# Fitting two helices to an 8-oxo-dGTP diphosphatase

How does a binder grip a surface that is partly greasy helix and partly polar strand? This site on 8-oxo-dGTP diphosphatase from Olsenella offers nonpolar side chains, glycines, exposed backbone and acidic groups, all within reach of a 72-residue minibinder. Every structure and binding outcome here comes from computation, and none is measured.

Target sequence: MAETIHVVAAIIERNGRVFCAQRGCGALAGGWEFPGGKVEPGETAESALRREVREELGCKLSTMWYLDTVDYDYPDFHLHMDCYVATLAEGEEPQSLEHRDTRWMGRDDLMSVEWLPADRGLVMGLGVAWEEIFSVAHL

Starting binder: DEEEEEEEDLEMFKKLVRKYQRSKNRYIRRYVRMVEEGADEEEIEELLKRIERYASILVALEEAIAELEARQ

This is the structural model for those sequences.
């Protein structure tokens, strides 16, 4: 049985754009993803997400809501990624502390980069249902 | 290649519809249970908002599917 790795990801929205990051190292280097990381033993998904965003971007989240779960089989493990739509606390500005590159991308910019295999379906769905997902009434 | 890409997009959107439909159905079952148990009205209203959000996402995905199929 392949090991399952539980990951959380933040789709951080601001002013009609989402914050995207390019991995800098490892086997998946160069691929684009949303900020996040592994859930630690004894940690809730929400707590893990707030910790990872603080560590990777140096900022605090304000609101978050669960959107979707991505399950993907990599050669050596199964990824179980809980994806949240989130906002930044007032006055926060993300810093690229761990990534090769970062960008605030609009709806029409999402497919201009190479996303990690696990993220492609999520990103396509965001592009199709952009207003439904990011409407102010939902946050 | 362009036609193959559109078929891959169509398959992906159908997969997404199934995923979001399952999420919506899960919240609907929770809603029914909460109503039967007499849960707080504020909690029930919040759950209805989540159900409506998934319904809206599904409409957008179904429209994308219909557009791609109409090109056939």

The binder's first helix lies against the target's helical G121, M124 and V128 and reaches strand residues L67 to T69. Its second helix meets the target's W65 to L67, the stretch from V128 to I133, and H138. Each mutant is made from the template, the best design so far, and compared with it.

## L to H at position 16

The binder's L16 rests on target G121. Does histidine here hurt or help binding?

It hurts badly, the prediction says. H16 still touches G121 and even hydrogen-bonds to its backbone. Glycine lets a neighbour approach closely, so a rigid polar ring may fit poorly or cost more to strip of water than the bond repays.

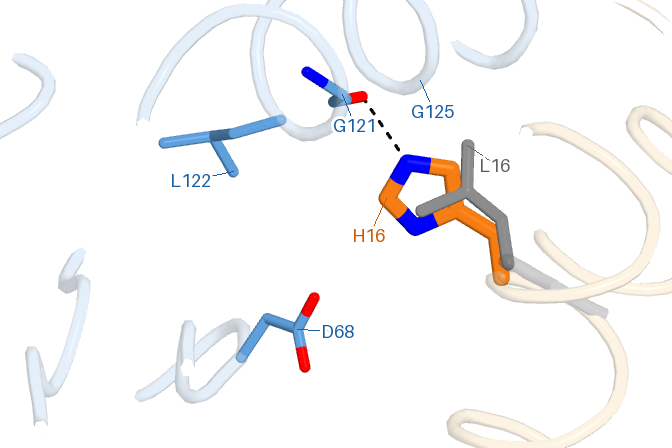
L to H at position 16, with the old side chain gray, the new one orange, and target D68, G121, L122 and G125 blue. These views use one predicted model apiece and draw its polar contacts as dashes; the text goes by what most predictions agree on, which may be fewer bonds.

## L to Y at position 16, K to F at 19, S to I at 56, A to S at 64

Binder K19 forms a salt bridge with target D68 and hydrogen-bonds to the T69 backbone, while L16, S56 and A64 touch target G121, E132 and V128 respectively. Does this mutant at least equal the template?

No, its predicted binding falls far short, and it cannot be placed reliably on the target. Crowding at 16 and the loss of lysine's charge are plausible causes, though neither is isolated.

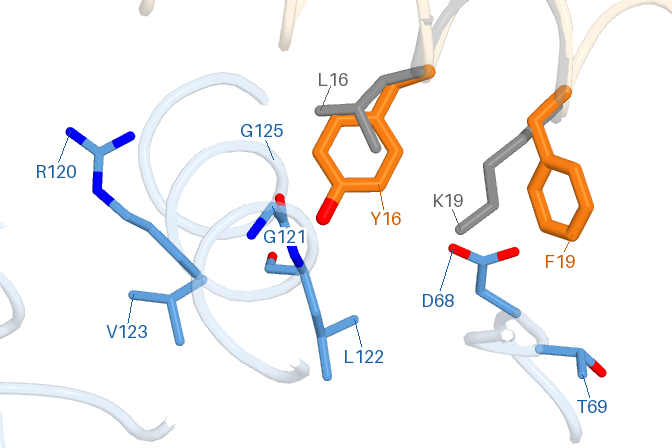
L to Y at position 16 and K to F at 19, laid onto the template's pose near target D68, T69 and G121.

## M to Q at position 12, Y to R at 20

Binder M12 covers target G121 and M124, and Y20 lies on target L67 and D68. What happens to the favourability of binding?

In the model, it goes down. Q12 touches target Y72 and G121 and hydrogen-bonds to the P117 and G121 backbones. R20 pairs with D68, but the binder's K19 loses that salt bridge and its F13 leaves target V128. The new polar contacts seem a poor trade for the original seating.

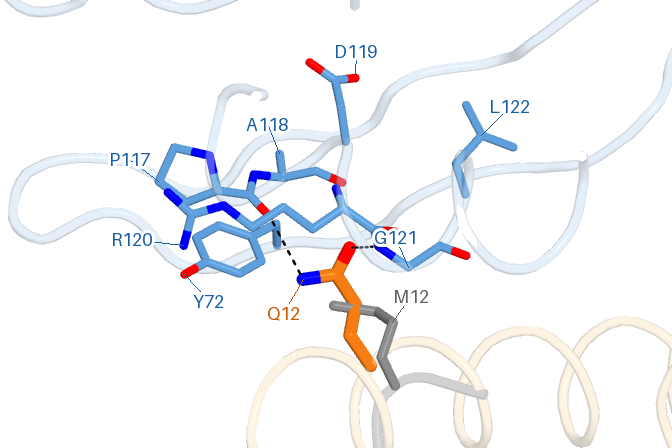
M to Q at position 12, with the old binder laid onto the new pose near target Y72, P117 and G121.

## F to M at position 13, L to A at 16, K to H at 19, I to L at 57

Besides L16 and K19, this alters binder F13, which covers target M124 and V128, and I57, which meets target A129 and I133. Would you expect a gain or a loss?

Seemingly a large predicted loss, with no trustworthy pose. Smaller side chains at 13 and 16 could leave gaps, and histidine lacks lysine's reach, but the blame cannot be divided.

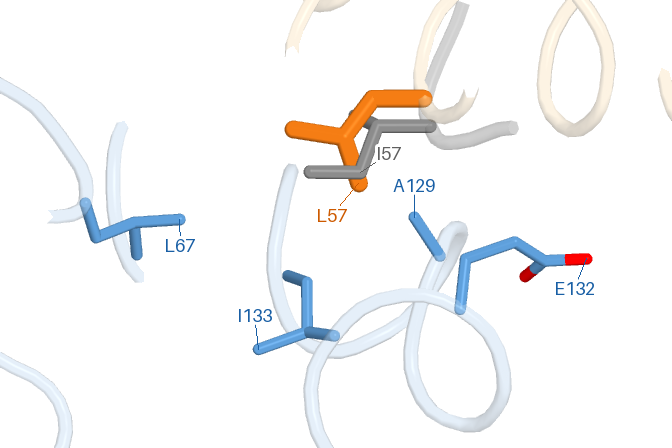
I to L at position 57, beside target L67, A129, E132 and I133.

## K to R at position 14, A to Y at 64

Binder K14 has no lasting contact, and A64 touches target V128. Do these edits hurt or help?

They help predicted binding, and the mutant becomes the template. R14 remains off the interface, while Y64 lies on V128. A ring can cover more of a valine than a methyl group can, making Y64 the likelier contributor, although it is not tried alone.

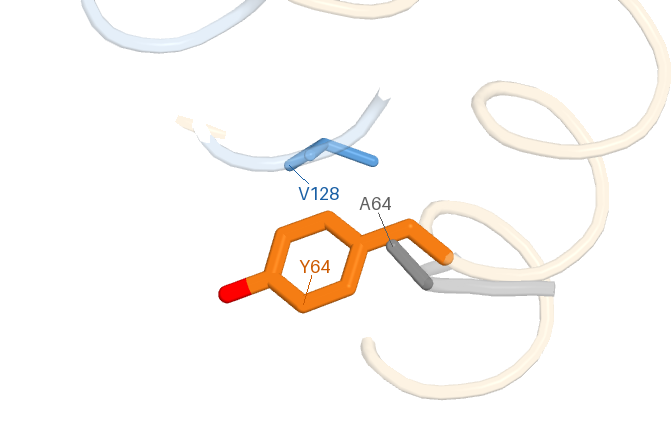
A to Y at position 64, beside target V128.

## D to N at position 9, Y to H at 64

In this template, binder D9 pairs with target R120 and touches M124, and Y64 covers target V128. Does the mutant measure up?

Yes, it is predicted to match the template, which stays. N9 keeps M124 without the salt bridge, and H64 keeps V128. The charge pair appears dispensable, and either ring may serve at 64.

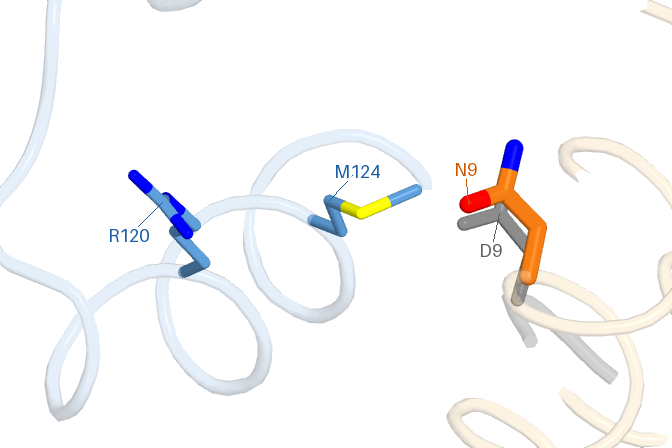
D to N at position 9, beside target R120 and M124.

## S to N at position 23

The binder's S23 makes no persistent contact. How does asparagine affect the favourability of binding?

Computed favourability goes up, and N23 joins the template. It hydrogen-bonds to target D68 and the backbone of L67. The longer amide, both a donor and an acceptor, probably reaches strand groups that serine cannot.

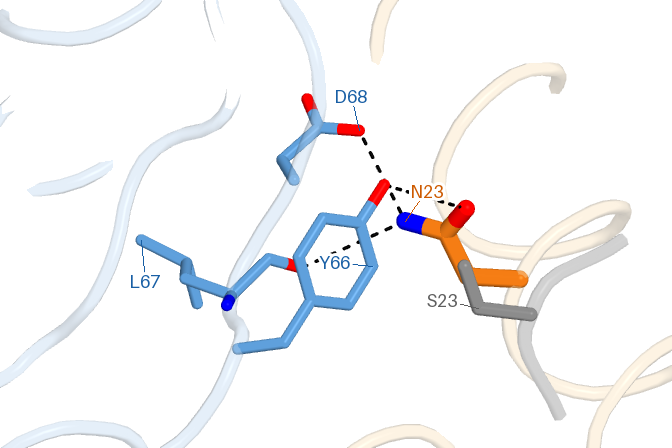
S to N at position 23, beside target Y66, L67 and D68.

## Y to F at position 54, A to M at 60

Binder Y54 hydrogen-bonds to the backbone of target Y66 and L67, and A60 touches target A129 and E132. Is this a gain or a loss?

Apparently a wash in the model, so the template stands. F54 packs against target W65 and L67, and M60 keeps alanine's partners. Binder N23, R26 and Y27 pick up target Y66, while K19 loses packing against D68. The new contacts may offset the missing hydroxyl.

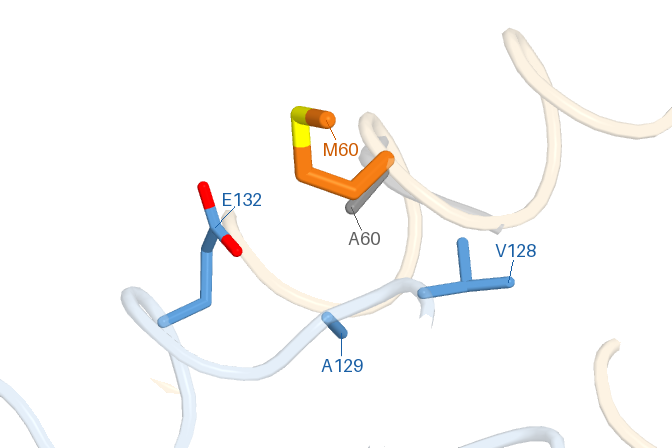
A to M at position 60, beside target V128, A129 and E132.

## E to L at position 45

Binder E45 has no regular partner on the target. Does leucine hurt or help?

Neither, by prediction, and the edit is left behind. L45 also stays clear of the target, so its greasy side chain presumably has nothing there to cover.

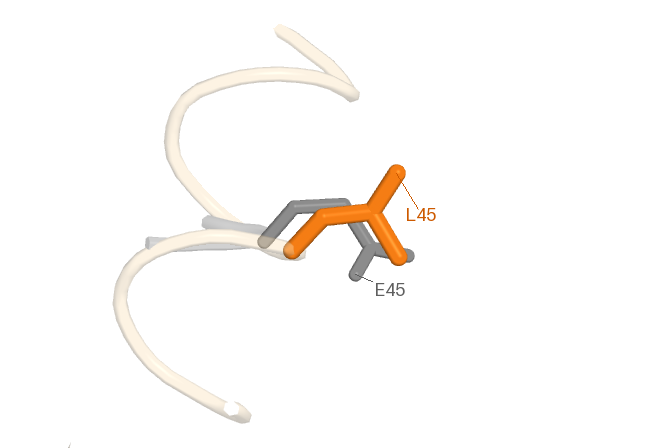
E to L at position 45, with no target residue near enough to draw.

## E to R at position 5, M to I at 12, E to L at 45, L to Y at 61

Binder E5 and E45 lie off the interface, M12 touches target G121 and M124, and L61 touches target V128. Does this mutant reach the template's level?

Yes, and it is predicted to surpass it, so all four edits carry forward. Y61 spreads over target G125, V128 and A129 and hydrogen-bonds to the G125 backbone. I12 keeps only M124, and R5 and L45 make no steady contact.

Elsewhere, binder F13 gains target G125 and Y20 bonds to target D68, while L16 leaves G121 and N23 loses its hydrogen bonds. Tyrosine filling the space over small glycine and alanine residues is an attractive explanation, but it is not isolated.

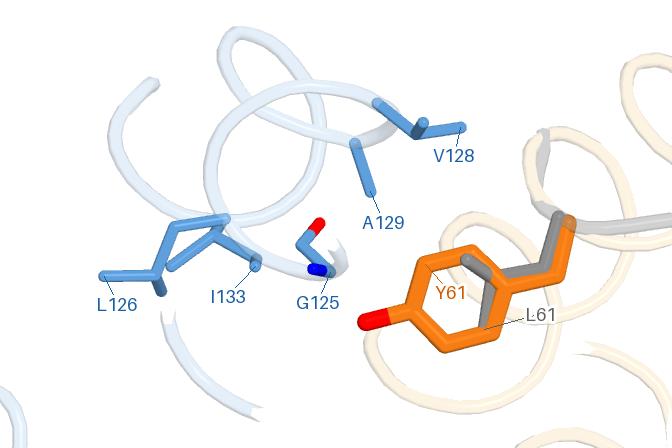
L to Y at position 61, beside target G125, V128 and A129.

## E to A at position 8, I to V at 12, K to V at 19, Y to E at 54

Binder E8 has no steady partner, I12 touches target M124, K19 holds target D68 and T69, and Y54 bonds to the target's L67 backbone. Which way does favourability move?

It drops steeply in the prediction, and no dependable pose emerges. Removing lysine and adding glutamate near a strand that carries D68 could spoil the charge match, though the other edits may contribute.

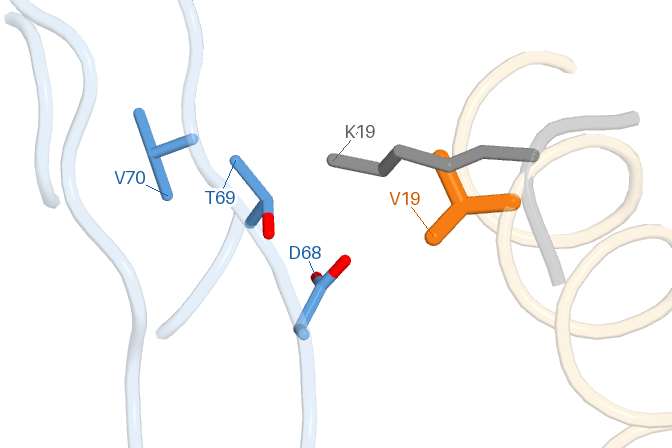
K to V at position 19, beside target D68, T69 and V70.

## E to R at position 41, S to R at 56

Binder E41 is away from the interface, and S56 touches target E132. Would you call this a gain or a loss?

Seemingly neither for predicted binding, and the template is unchanged. R41 finds no partner. R56 lies against E132, yet the opposite charges form no salt bridge.

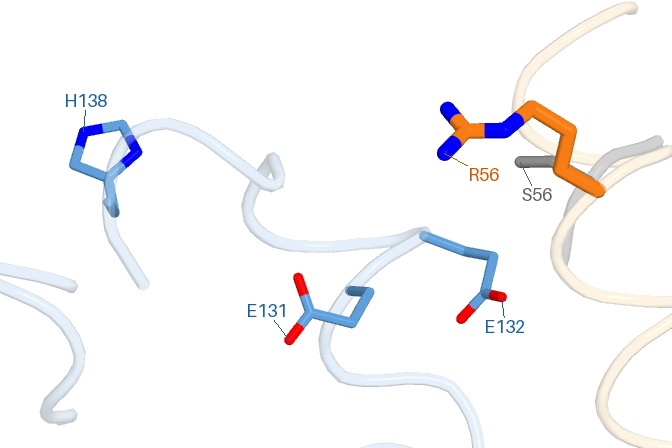
S to R at position 56, beside target E131, E132 and H138.

## K to S at position 49, S to R at 56

The same replacement of binder S56, beside target E132, now comes with an edit at K49, which has no lasting contact. Does the pair hurt or help?

Neither, as modelled, and it is not kept. S49 only grazes target H138, probably too lightly to matter, and R56 again leans on E132.

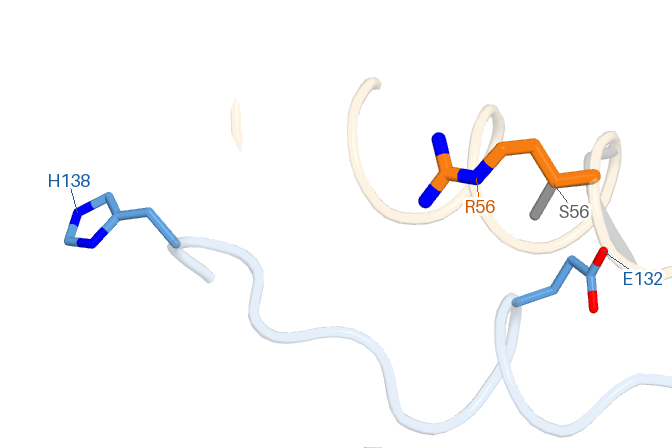
S to R at position 56, beside target E132 and H138.

## S to Y at position 56

Here an aromatic ring replaces the binder serine next to target E132. Is the mutant at least as good as the template?

Yes, the two are predicted to be level, and serine stays. Y56 touches only E132, so its extra bulk seems to find nothing new to cover.

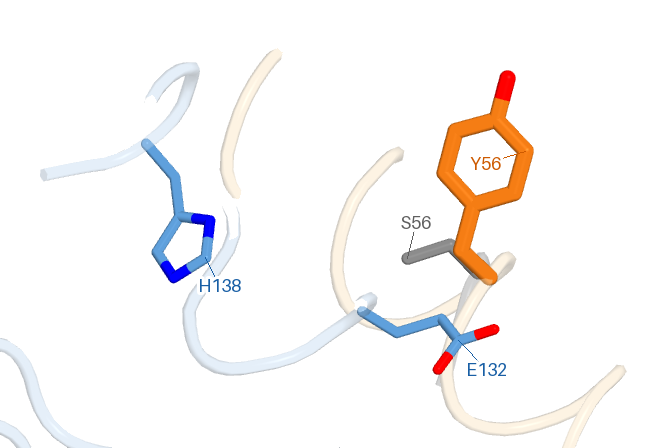
S to Y at position 56, beside target E132 and H138.

## Y to A at position 20, S to R at 56, L to I at 58, Y to W at 61

Binder Y20 engages target L67 and D68, S56 touches target E132, L58 has no steady contact, and Y61 covers target G125, V128 and A129. What becomes of favourability?

It is essentially unaffected in the calculation, and the template holds. A20 loses contact, I58 makes none, R56 keeps E132, and binder I12 shifts from target M124 to G121. W61 preserves tyrosine's packing and its bond to the G125 backbone, suggesting that either large ring with a donor fits. Y20 looks dispensable, unless another edit compensates.

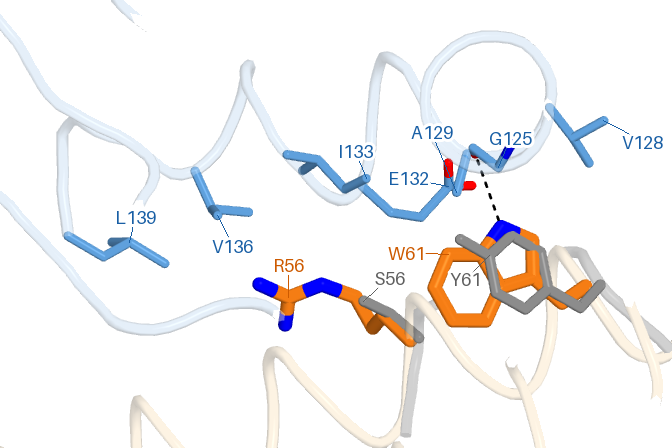
Y to W at position 61 and S to R at 56, beside target G125, V128, A129 and E132.

## S to R at position 56

Now arginine alone replaces binder S56, against target E132. Is that a gain or a loss?

Evidently a predicted wash, so serine remains. R56 touches E132 without a salt bridge, perhaps because water satisfies both charges just as well.

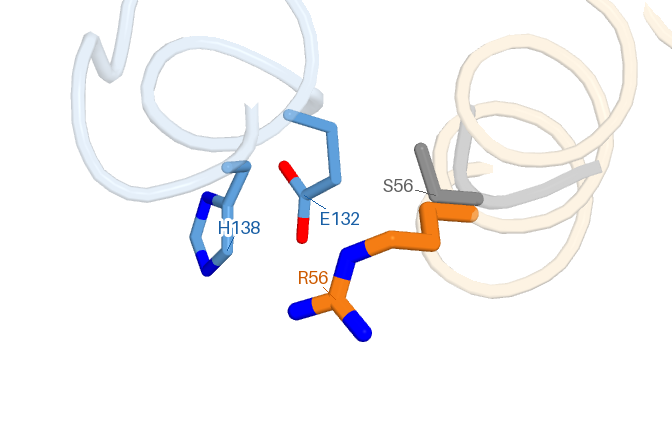
The lone edit of S to R at position 56, beside target E132 and H138.

## E to I at position 52, E to R at 63

Neither binder glutamate has a steady hold on the target. Do these edits hurt or help?

The model says neither, and both are dropped. I52 just brushes target L139 and R63 finds no partner, so little new surface is likely to be buried.

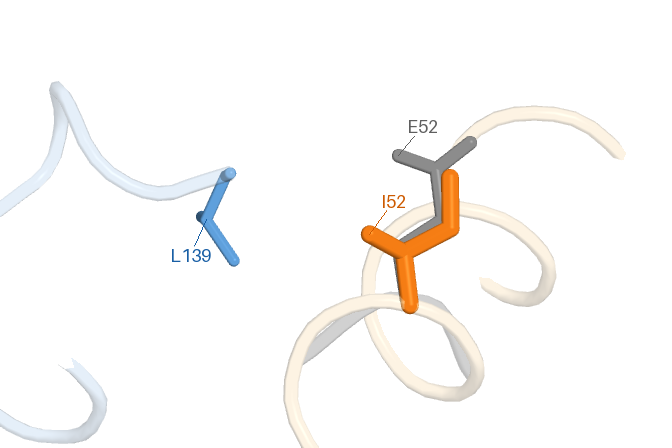
E to I at position 52, beside target L139.

## Y to F at position 20, R to K at 53

Binder Y20 lies on target L67 and D68 and hydrogen-bonds to the latter, while R53 rests on target W65 and H138. Does this mutant clear the template's bar?

It matches the template in predicted binding, without replacing it. F20 keeps the packing but lacks the hydroxyl. K53 retains W65 and bonds to the backbone of target E132 and I133. Binder N23 regains its bond to the target's L67 backbone as Y54 loses its own, so the exchanges may cancel.

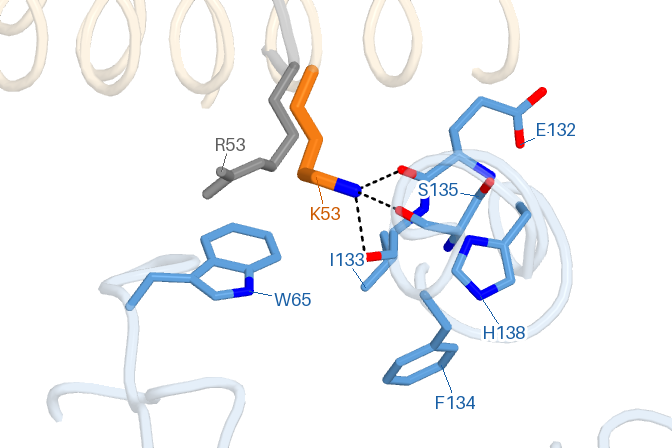
R to K at position 53, beside target W65, E132, I133 and H138.

## What this target wants

The best design is the last template, which carries R5, I12, R14, N23, L45, Y61 and Y64. Its interface is modelled with confidence, and its predicted binding is far better than that of the starting binder.

Final binder: DEEEREEEDLEIFRKLVRKYQRNKNRYIRRYVRMVEEGADEEEILELLKRIERYASILVAYEEYIAELEARQ

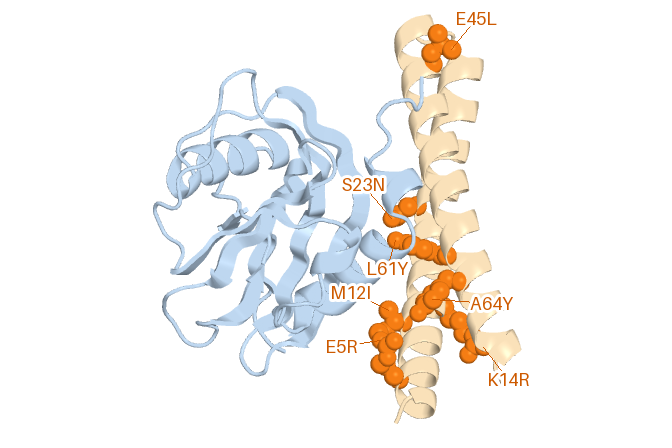
The final complex, with the target pale blue, the binder pale orange, and side chains that differ from the start as orange spheres.

The predictions favor nonpolar cover over the target's helix from M124 to I133, supplied by binder I12, F13 and I57, with rings at 61 and 64. Tyrosine or tryptophan at 61 can also bond to the target's G125 backbone, and tyrosine or histidine at 64 covers target V128.

Along the target's strand, they favor polar partners: lysine at binder position 19 for D68 and T69, and asparagine at 23, although its bonds do not persist in the final design. Binder positions 20 and 54 carry rings whose hydroxyls appear optional. Position 56 accepts serine, arginine or tyrosine alike, and edits at the fringe bring no evident benefit on their own.

Above all, the predictions argue against histidine in place of binder L16. Every other mutant that replaces L16 or K19 also fares far worse, and the one with glutamine at 12 and arginine at 20 falls behind, though those warnings rest on combined edits. Extra hydrogen bonds seem worthwhile only when the surrounding fit survives.